Designing a minibinder against a gammaproteobacterial M14 family metallopeptidase

The target is an M14 family metallopeptidase from Gammaproteobacteria, possibly a single domain of it.

Target sequence: MKQQYISYQETIEFLQQAMGDHPDLIRVQSIGETGEGRPIMLVTLSRDVAYADQKPALLYTGTIHAREWIGIELATRFIRHVIANYRTDPDLLSALTRNTLYMVPCLNPDGFEYSRNHFSFWRKNRRNNG

Starting minibinder: MSGEKLTEDDLLEILLNAFLNGRAMLIVPQPSDPENGNPALYKLVPEDGKFKKSRLLPGGKSEPPQEMDEEENEAIKKVVEEVEKIRSQ

The two are predicted to dock like this:
């Protein structure tokens, strides 16, 4: 039974669509490649994103360990929230104008996909991880 | 919040507040599987040449800093290096 988490490929497609729809707010690029050939995606959120690299910046990183699936979900929810609200929420607009948020939704895409598809084989020493 | 498990809505609010106040590098470590996990957000606290992490709570509060393991430190260092490369272009 699927755990209701989107796949890594679906995550990439969402990010690319978000950049296409909001090119002055969102930049998406690969900052590396995994052992299985998956890109590690960096999302840059800032209004006007063309100047993002010159502003004070914060960094979000998600999924470092295979079972930390919430990191992708929270990143995508945050991006959706920004898209839906930044034009009407003056605090959010001000923050995006003054600052840049860099997000790496998933640092371990290979582990994420393995645990998502092979949950019982991923467990190793982490049965009921806490 | 009386020590209850944080929801995804709680985490989104915490992340939004951290961004709005411009005060934190954030990590989302969830070291448990989704069925039993206690989801959390942490800010990085630089100390003595390495990072500690402090769990973020609703209302702008945080727990005392705790140690980050070597794997987490190395992963964060690499991301910071890649972002700095981009910023210097």
């Amino acid at each position: 039974m699927k755990q209701q988490y989107i796949s890594y490929q679906e995550t990439i497609e969402f990010l690319q669509q978000a950049m296409g729809d909001h090119p002055d707010l969102i930049r998406v690029q690969s900052i590396g490649e995994t052992g299985e050939g998956r890109p590690i995606m960096l999302v840059t959120l800032s209004r006007d994103v063309a100047y993002a690299d010159q502003k004070p910046a914060l960094l979000y990183t998600g999924t470092i360990h295979a079972r930390e699936w919430i990191g992708i979900e929270l990143a995508t929810r945050f991006i959706r929230h920004v898209i839906a609200n930044y034009r009407t929420d003056p605090d959010l607009l001000s923050a995006l104008t003054r600052n840049t948020l860099y997000m790496v939704p998933c640092l371990n895409p290979d582990g994420f996909e393995y645990s998502r598809n092979h949950f019982s084989f991923w467990r190793k020493n982490r049965r009921n991880n806490g | 919040m009386s020590g209850e498990k944080l929801t995804e809505d709680d985490l989104l609010e915490i992340l939004l507040n951290a961004f709005l106040n411009g005060r934190a590098m954030l990590i989302v470590p969830q070291p448990s599987d989704p069925e039993n996990g206690n989801p959390a957000l942490y800010k990085l606290v630089p100390e003595d040449g390495k990072f500690k992490k402090s769990r973020l709570l609703p209302g702008g509060k945080s727990e005392p800093p705790q140690e980050m393991d070597e794997e987490e430190n190395e992963a964060i260092k690499k991301v910071v290096e890649e972002v700095e490369k981009i910023r210097s272009q």

All structures and binding effects described here are computed predictions, and none should be taken as an experimental result.

1. Mutating the binder's Glu8 to Leu, Leu15 to Ile and Arg87 to Phe renders it far less potent in predicted binding. In the first helix, Leu8 gives up a salt bridge to target Arg77, and Ile15 loses target Leu74. In the second helix, Arg87 hydrogen-bonds to the target's Tyr102 and Lys55 backbone, whereas Phe can only lie against Ala57 and Tyr102. Losing these polar anchors is a plausible cause, though no mutation is tested alone. The starting design remains the running best.

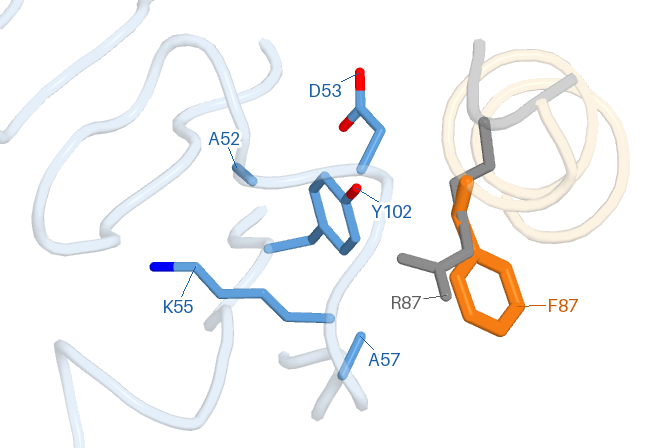
Arg87 to Phe near target Asp53, Lys55, Ala57 and Tyr102, with the old side chain gray, the new one orange and target residues blue. In every panel, a dashed line is a polar contact in that particular model; only those that persist from model to model count as bonds in the text.

2. The variant with Ala24 to Val, Ile76 to Ser and Ile86 to Thr is set against the running best, and its predicted binding is indistinguishable. Loop residue 24 only grazes the target either way. In the second helix, Ser76 lets go of target Ile64, but the binder's Ala75 takes up that contact, and Thr86 settles against target Leu42. These look like small trades, and none is kept.

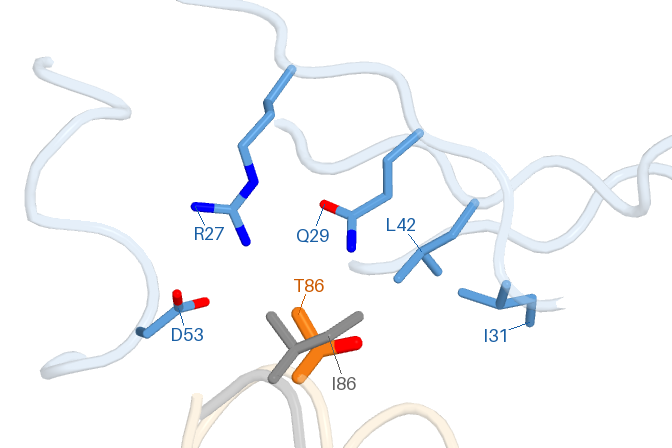
Ile86 to Thr beside target Gln29, Ile31 and Leu42.

3. With Asp33 to Asn, Val79 to Gln and Val83 to Ile, the binder likely ranks alongside the running best, which stays. Loop residue 33 drifts from target Phe119. Gln79 keeps the target's Leu59 and Leu107, reaches Val104 and hydrogen-bonds to Thr61, while the longer Ile83 adds target Leu42 and Leu59 to Tyr102. This face of the second helix seems to accept slightly larger uncharged side chains.

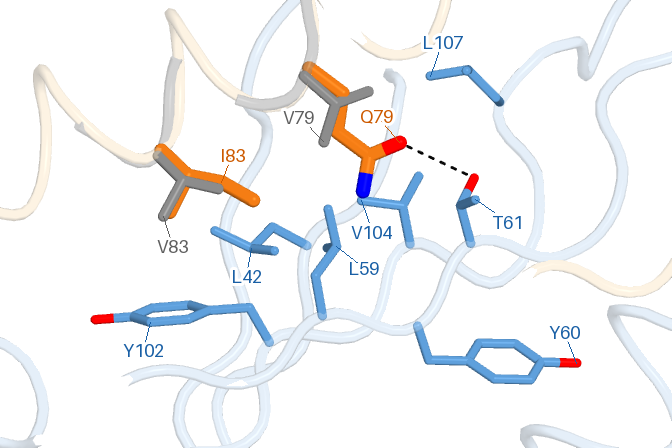
Val79 to Gln and Val83 to Ile among target Leu42, Leu59, Thr61, Tyr102 and Leu107.

4. Next to the running best, the variant with Leu15 to Tyr and Val28 to Phe is predicted to bind worse, and is dropped. Tyr15 retains the leucine's contacts and adds target Met103. On the first strand, Val28 sits against target Tyr60 and Ile70, but Phe leaves both for Gly62. The ring may fit poorly there, although Tyr15 could also pay for bringing a hydroxyl into a greasy site.

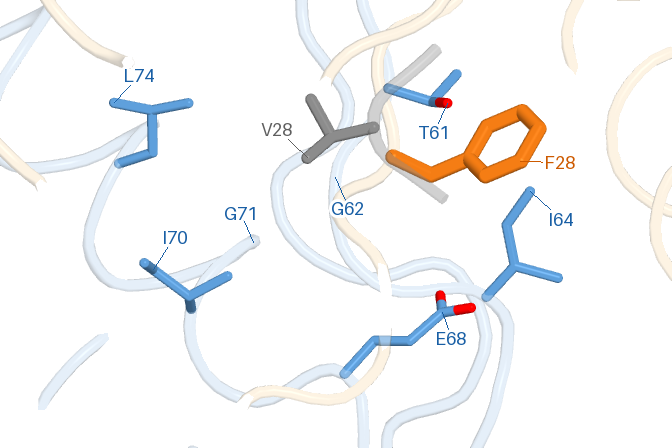
Val28 to Phe near target Thr61, Gly62 and Ile70.

5. If Glu82 to Ser and Ile86 to Glu are engineered into the binder, the target is expected to find it an unchanged partner. Ser82 still touches target Ile31, and Glu86 gains a hydrogen bond to target Gln29. A bond at the rim competes with water, which may be why it adds little. Neither mutation is kept.

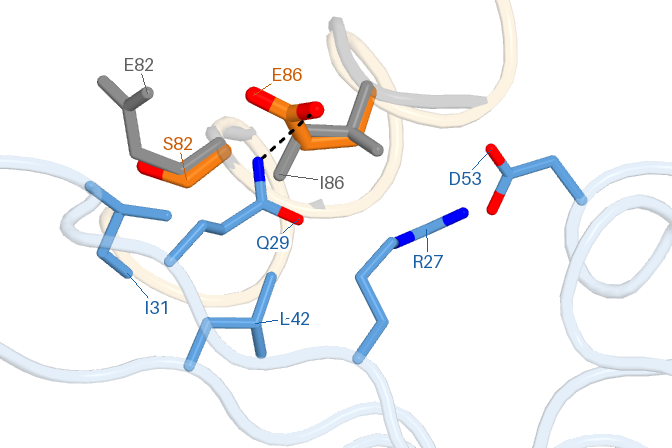
Glu82 to Ser and Ile86 to Glu beside target Gln29 and Ile31.

6. Leu12 to Phe, Arg23 to Lys and Ile86 to Arg render the binder more potent in the prediction. Phe12 keeps target Arg77 and Phe78 and trades Leu74 for His81, placing its ring among side chains that suit an aromatic partner. Lys23 stays peripheral, and Arg86 leans on target Ile31. The binder's Ile27 also gains a backbone hydrogen bond to target Leu59, while its Glu8 loses the salt bridge to target Arg77. Phe12 is an attractive explanation, but it is not isolated. All three mutations pass into the new running best.

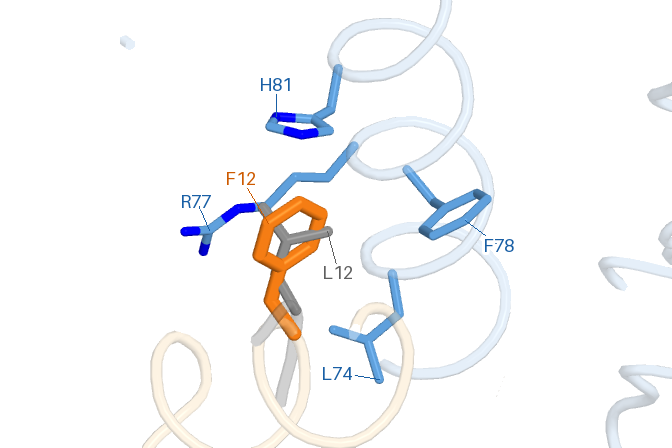
Leu12 to Phe among target Leu74, Arg77, Phe78 and His81.

7. Set against the running best, the variant with Leu15 to Met and Asp33 to Asn shows no difference in computed binding. Met15 lies against target Tyr60 and Phe78 just as leucine does. Asn33 forfeits the salt bridge that Asp33 now makes with target Arg67, so that loop contact seems dispensable. The running best stands.

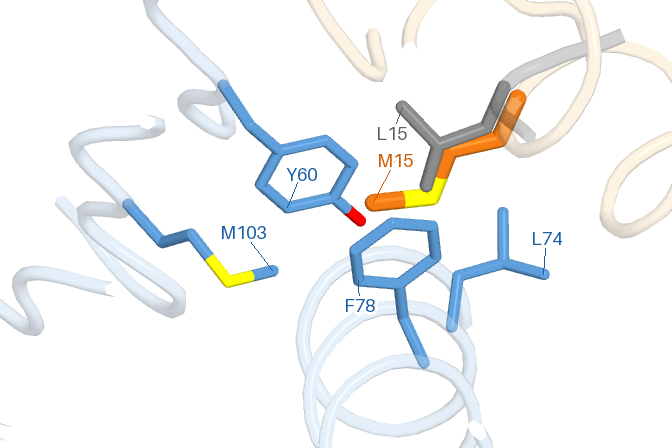
Leu15 to Met near target Tyr60, Leu74 and Phe78.

8. With Glu8 to Arg and Leu41 to Asp, the binder likely ranks far below the running best, which is retained. Arg8 looks well placed, forming a salt bridge to target Glu73 and a hydrogen bond to target Tyr5. On the second strand, however, Leu41 covers target Leu74, and Asp pulls away. The binder's Ile27 also loses its backbone bond to target Leu59. Putting a charge into a hydrophobic contact is the likelier culprit.

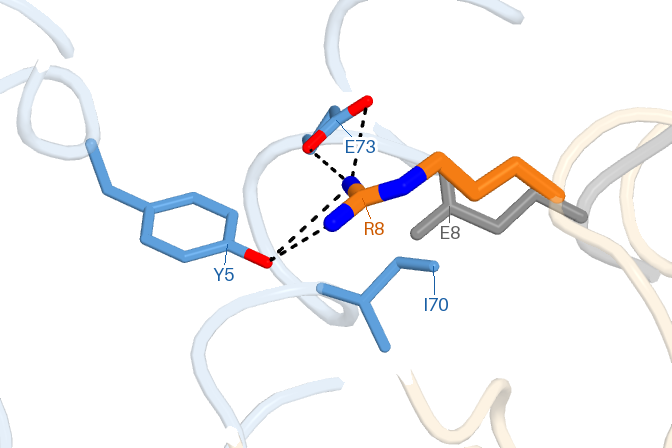
Glu8 to Arg beside target Tyr5, Ile70 and Glu73.

9. Next to the running best, the variant with Phe19 to Ala and Val83 to Arg is predicted to bind far worse. Phe19, on the first helix, fills a pocket lined by target Phe78, Leu92, Ala95, Leu96 and Leu101, of which Ala reaches only Phe78. Arg83 abandons target Leu42 and Tyr102, and the binder's Arg87 stops resting on Tyr102 too. Either the emptied pocket or the new charge could account for the loss, and both mutations are discarded.

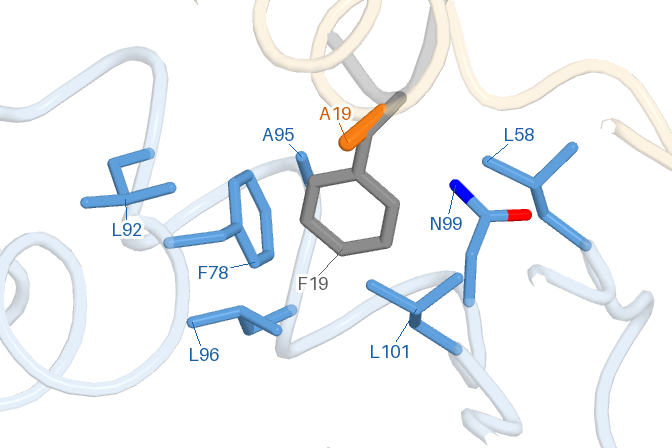
Phe19 to Ala among target Phe78, Leu92, Ala95, Leu96 and Leu101.

10. If Leu20 to Lys and Leu26 to Ile are introduced, the target is expected to find the binder a tighter partner. Lys20 keeps the leucine's contacts with target Asp91 and Leu92 and adds a salt bridge to target Asp89. A long aliphatic stem with a positive tip suits this acidic edge. Ile26 touches target Leu59 as before, though its β-branching may steady the strand. The credit cannot be divided, and both join the running best.

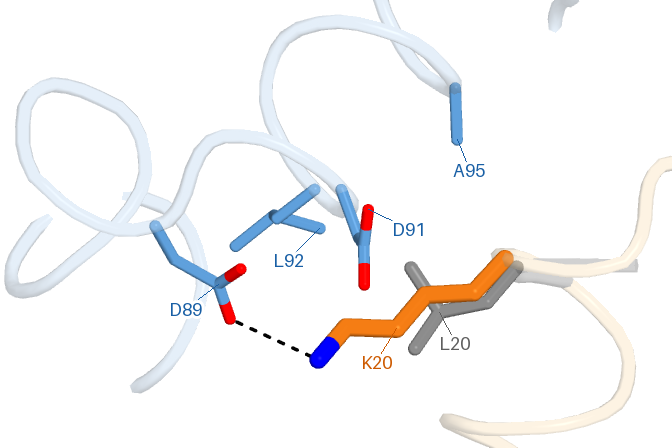
Leu20 to Lys near target Asp89, Asp91 and Leu92.

11. Met25 to Glu and Pro29 to Ala leave the binder neither more nor less potent, as modelled. Glu25 loses the contact with target Leu58 but keeps the backbone bond to Leu59. Ala29 stays on target Tyr60, leaves Gly71 and makes a backbone bond to target Thr61. Preserved main-chain pairing may explain the tolerance. Neither is carried forward.

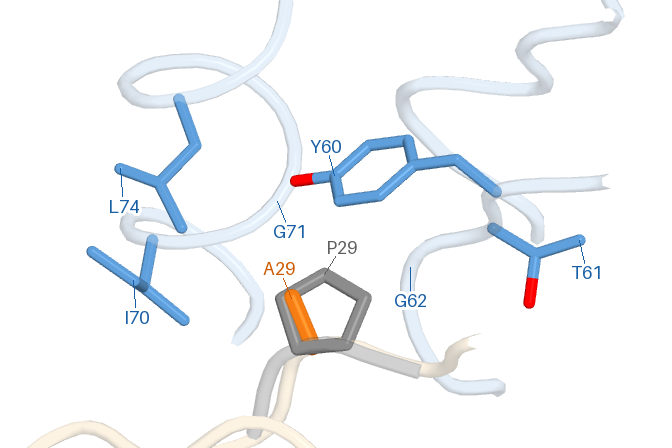
Pro29 to Ala near target Tyr60, Thr61 and Gly71.

12. The variant with Leu15 to Phe, Ala24 to Gly and Ala75 to Leu is compared with the running best, and its predicted binding is about the same. Phe15 extends beyond target Tyr60 and Phe78 to Leu74, Leu101 and Met103. Leu75 reaches target Ile64 and Leu107, while Gly24 hardly meets the target. The contacts do not explain why the extra packing brings no gain, and the running best is unchanged.

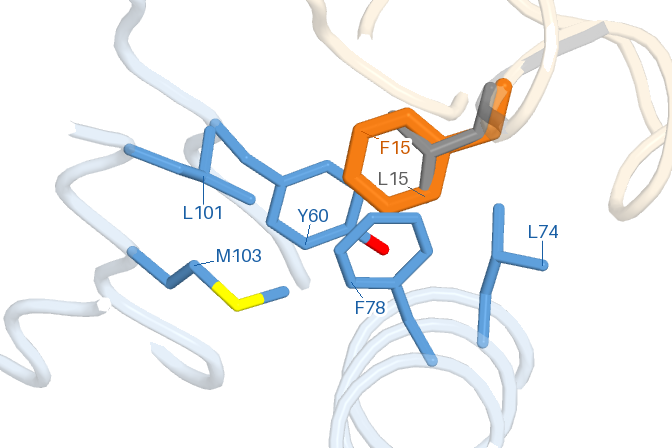
Leu15 to Phe among target Tyr60, Leu74, Phe78, Leu101 and Met103.

13. With Phe12 to Val, Lys23 to Arg and Ile27 to Val, the binder likely ranks far below the running best, and the variant is set aside. Val12 reaches target Arg77 but neither Phe78 nor His81. Val27 loses the backbone bonds to target Leu59 and Thr61, although the binder's Ile26 picks up the one to Leu59. Arg23 remains marginal. The shortened side chain at 12 and the disturbed strand pairing are both credible causes.

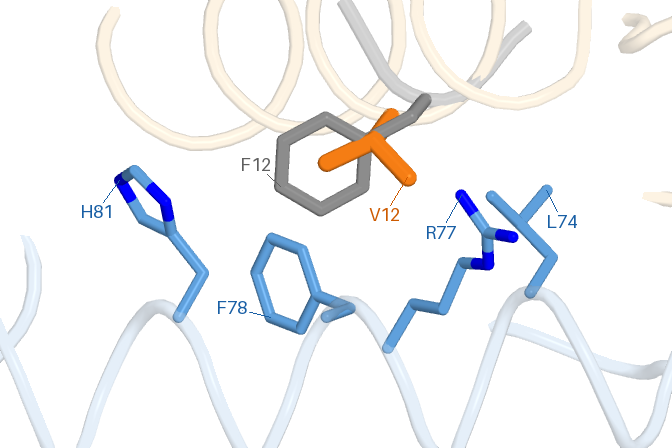
Phe12 to Val beside target Arg77, Phe78 and His81.

14. Next to the running best, the variant with Lys20 to Leu, Ile26 to Leu and Ile27 to Met is computed to bind worse. The first two mutations undo the gain of variant 10 in sequence terms, removing the salt bridge to target Asp89. Met27 touches target Tyr60 and keeps the backbone bond to Thr61, but loses that to Leu59. This is consistent with the value of the Lys20 and Ile26 pair, which stays, though Met27 may contribute.

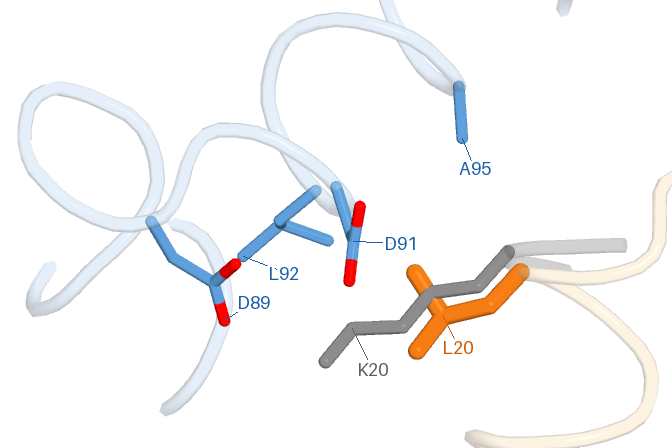
Lys20 to Leu near target Asp89, Asp91 and Leu92.

15. If Leu16 to Trp and Met25 to Phe are built in, the target is expected to find the binder an unchanged partner. Trp16 keeps target Phe78 and turns from His81 toward Asp91, Leu92 and Ala95, while the binder's Lys20 loses its contacts there, including the salt bridge. Phe25 behaves much like the methionine. The indole apparently replaces what it displaces, and neither mutation is kept.

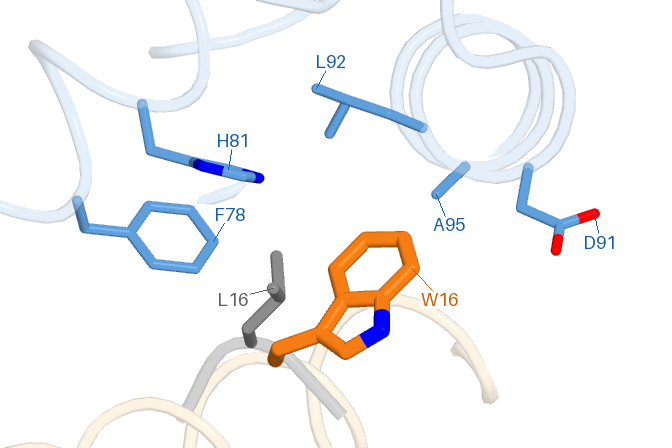
Leu16 to Trp among target Phe78, His81, Asp91, Leu92 and Ala95.

16. Glu8 to Lys and Ala75 to Lys make no appreciable difference to the binder's predicted potency, so the running best stays. Lys8 turns an unfavorable approach to target Glu73 into a salt bridge, and Lys75 rests on target Ile64. The charge at 8 may be too exposed to matter much. That a positive residue is tolerated here points further toward Asp41 as the problem in variant 8.

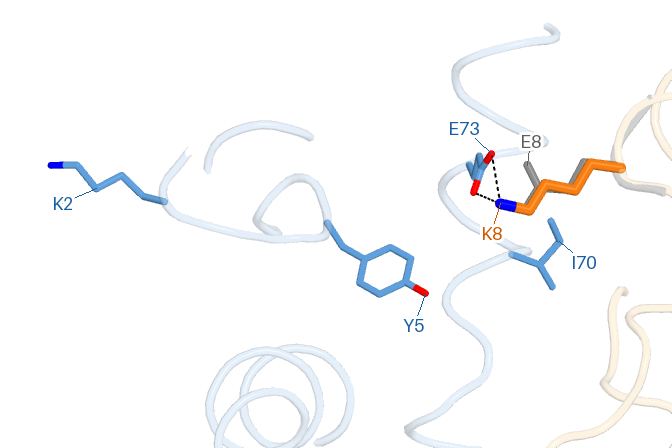
Glu8 to Lys beside target Ile70 and Glu73.

17. Measured against the running best by prediction, the variant with Leu15 to Trp and Pro31 to Asp binds indistinguishably and is not adopted. Trp15 reaches the same broad target patch as Phe did, but the binder's Leu16 loses target Phe78. Asp31 adds a hydrogen bond involving the backbone with target Glu68. Room for tryptophan suggests that the loss in variant 4 is not simply due to bulk at 15.

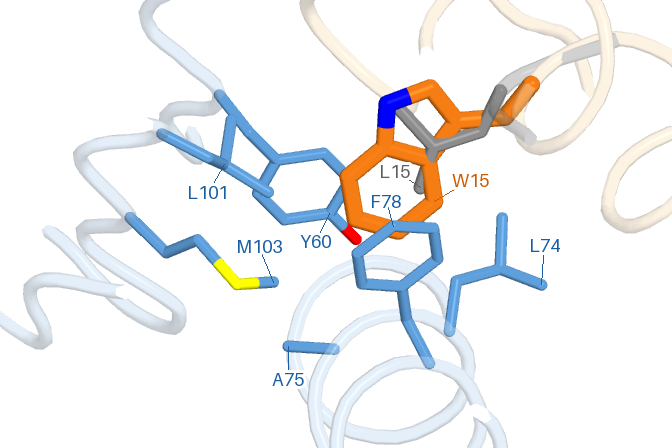
Leu15 to Trp among target Tyr60, Leu74, Phe78, Leu101 and Met103.

18. With Leu16 to Tyr, Glu72 to Asn and Arg86 to Glu, the binder likely ranks level with the running best, which is retained. Tyr16 hydrogen-bonds to target Asp89 as the binder's Lys20 loses its salt bridge there. Asn72 bonds to the target's His65 and Ile64 backbone. Glu86 bonds to target Gln29 but brings a negative charge near Asp53. These polar gains and costs may roughly cancel.

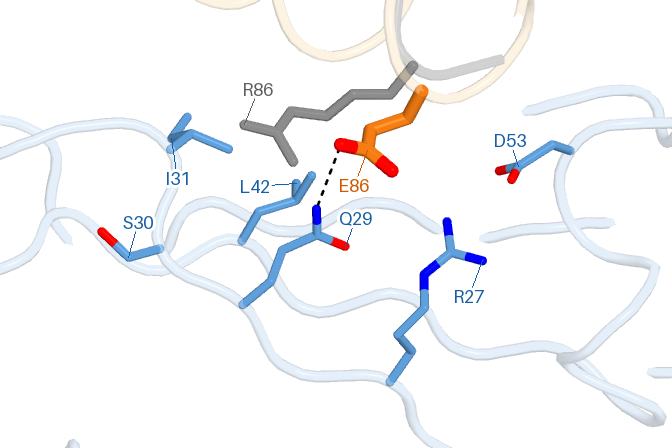
Arg86 to Glu near target Gln29, Ile31 and Asp53.

19. Next to the running best, the variant with Glu72 to Thr and Arg86 to Leu is predicted to bind equally well, and is not taken up. Thr72 leaves target Thr63 and only brushes Ile64, while Leu86 shifts from target Ile31 to Gln29. Position 86 accepts acidic, basic and hydrophobic residues, so Arg86 probably contributes little to the gain in variant 6.

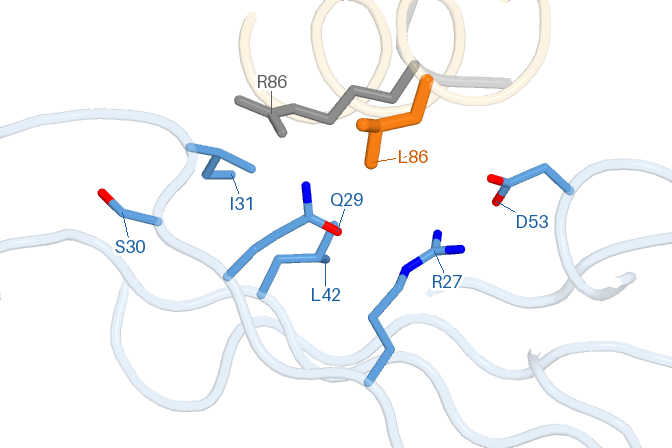
Arg86 to Leu beside target Gln29 and Ile31.

The overall best is variant 10, which carries Leu12 to Phe, Leu20 to Lys, Arg23 to Lys, Leu26 to Ile and Ile86 to Arg. Its interface is modelled with confidence, and it is predicted to bind better than the starting design.

Final sequence: MSGEKLTEDDLFEILLNAFKNGKAMIIVPQPSDPENGNPALYKLVPEDGKFKKSRLLPGGKSEPPQEMDEEENEAIKKVVEEVEKRRSQ

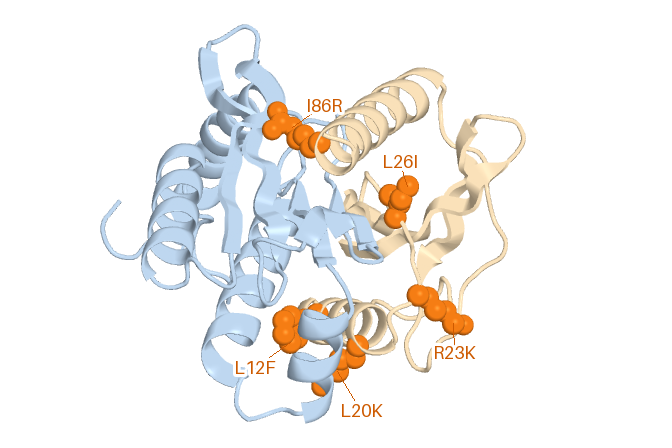
The final complex, with the target pale blue, the binder pale orange and the side chains that differ from the start shown as orange spheres.

The predictions favor a binder whose first helix lays large hydrophobic side chains around target Phe78: Phe12 reaching toward target His81, Phe19 filling the pocket by target Leu92, Leu96 and Leu101, and leucines or comparable residues at 15 and 16, where more bulk brings no clear gain. At the acidic edge by target Asp89 they favor Lys20, together with Ile26, though the salt bridge seems replaceable by contacts from position 16.

They also favor a strand that pairs with the target backbone at Leu59 and Thr61, with Ile at 27 and a compact residue at 28, and a hydrophobic residue at 41 over target Leu74. On the second helix, Val or Ile at 83 and a hydrogen-bonding Arg87 suit the surface around target Tyr102. Binder positions 24, 25, 33, 72, 75 and 86 appear permissive.

The changes to avoid, each seen only alongside other mutations, are shrinking Phe12 or Phe19, putting a charge at 41 or 83, replacing Ile27, and placing Phe at 28 or 87. Extra contacts and salt bridges at the rim do not by themselves promise better predicted binding.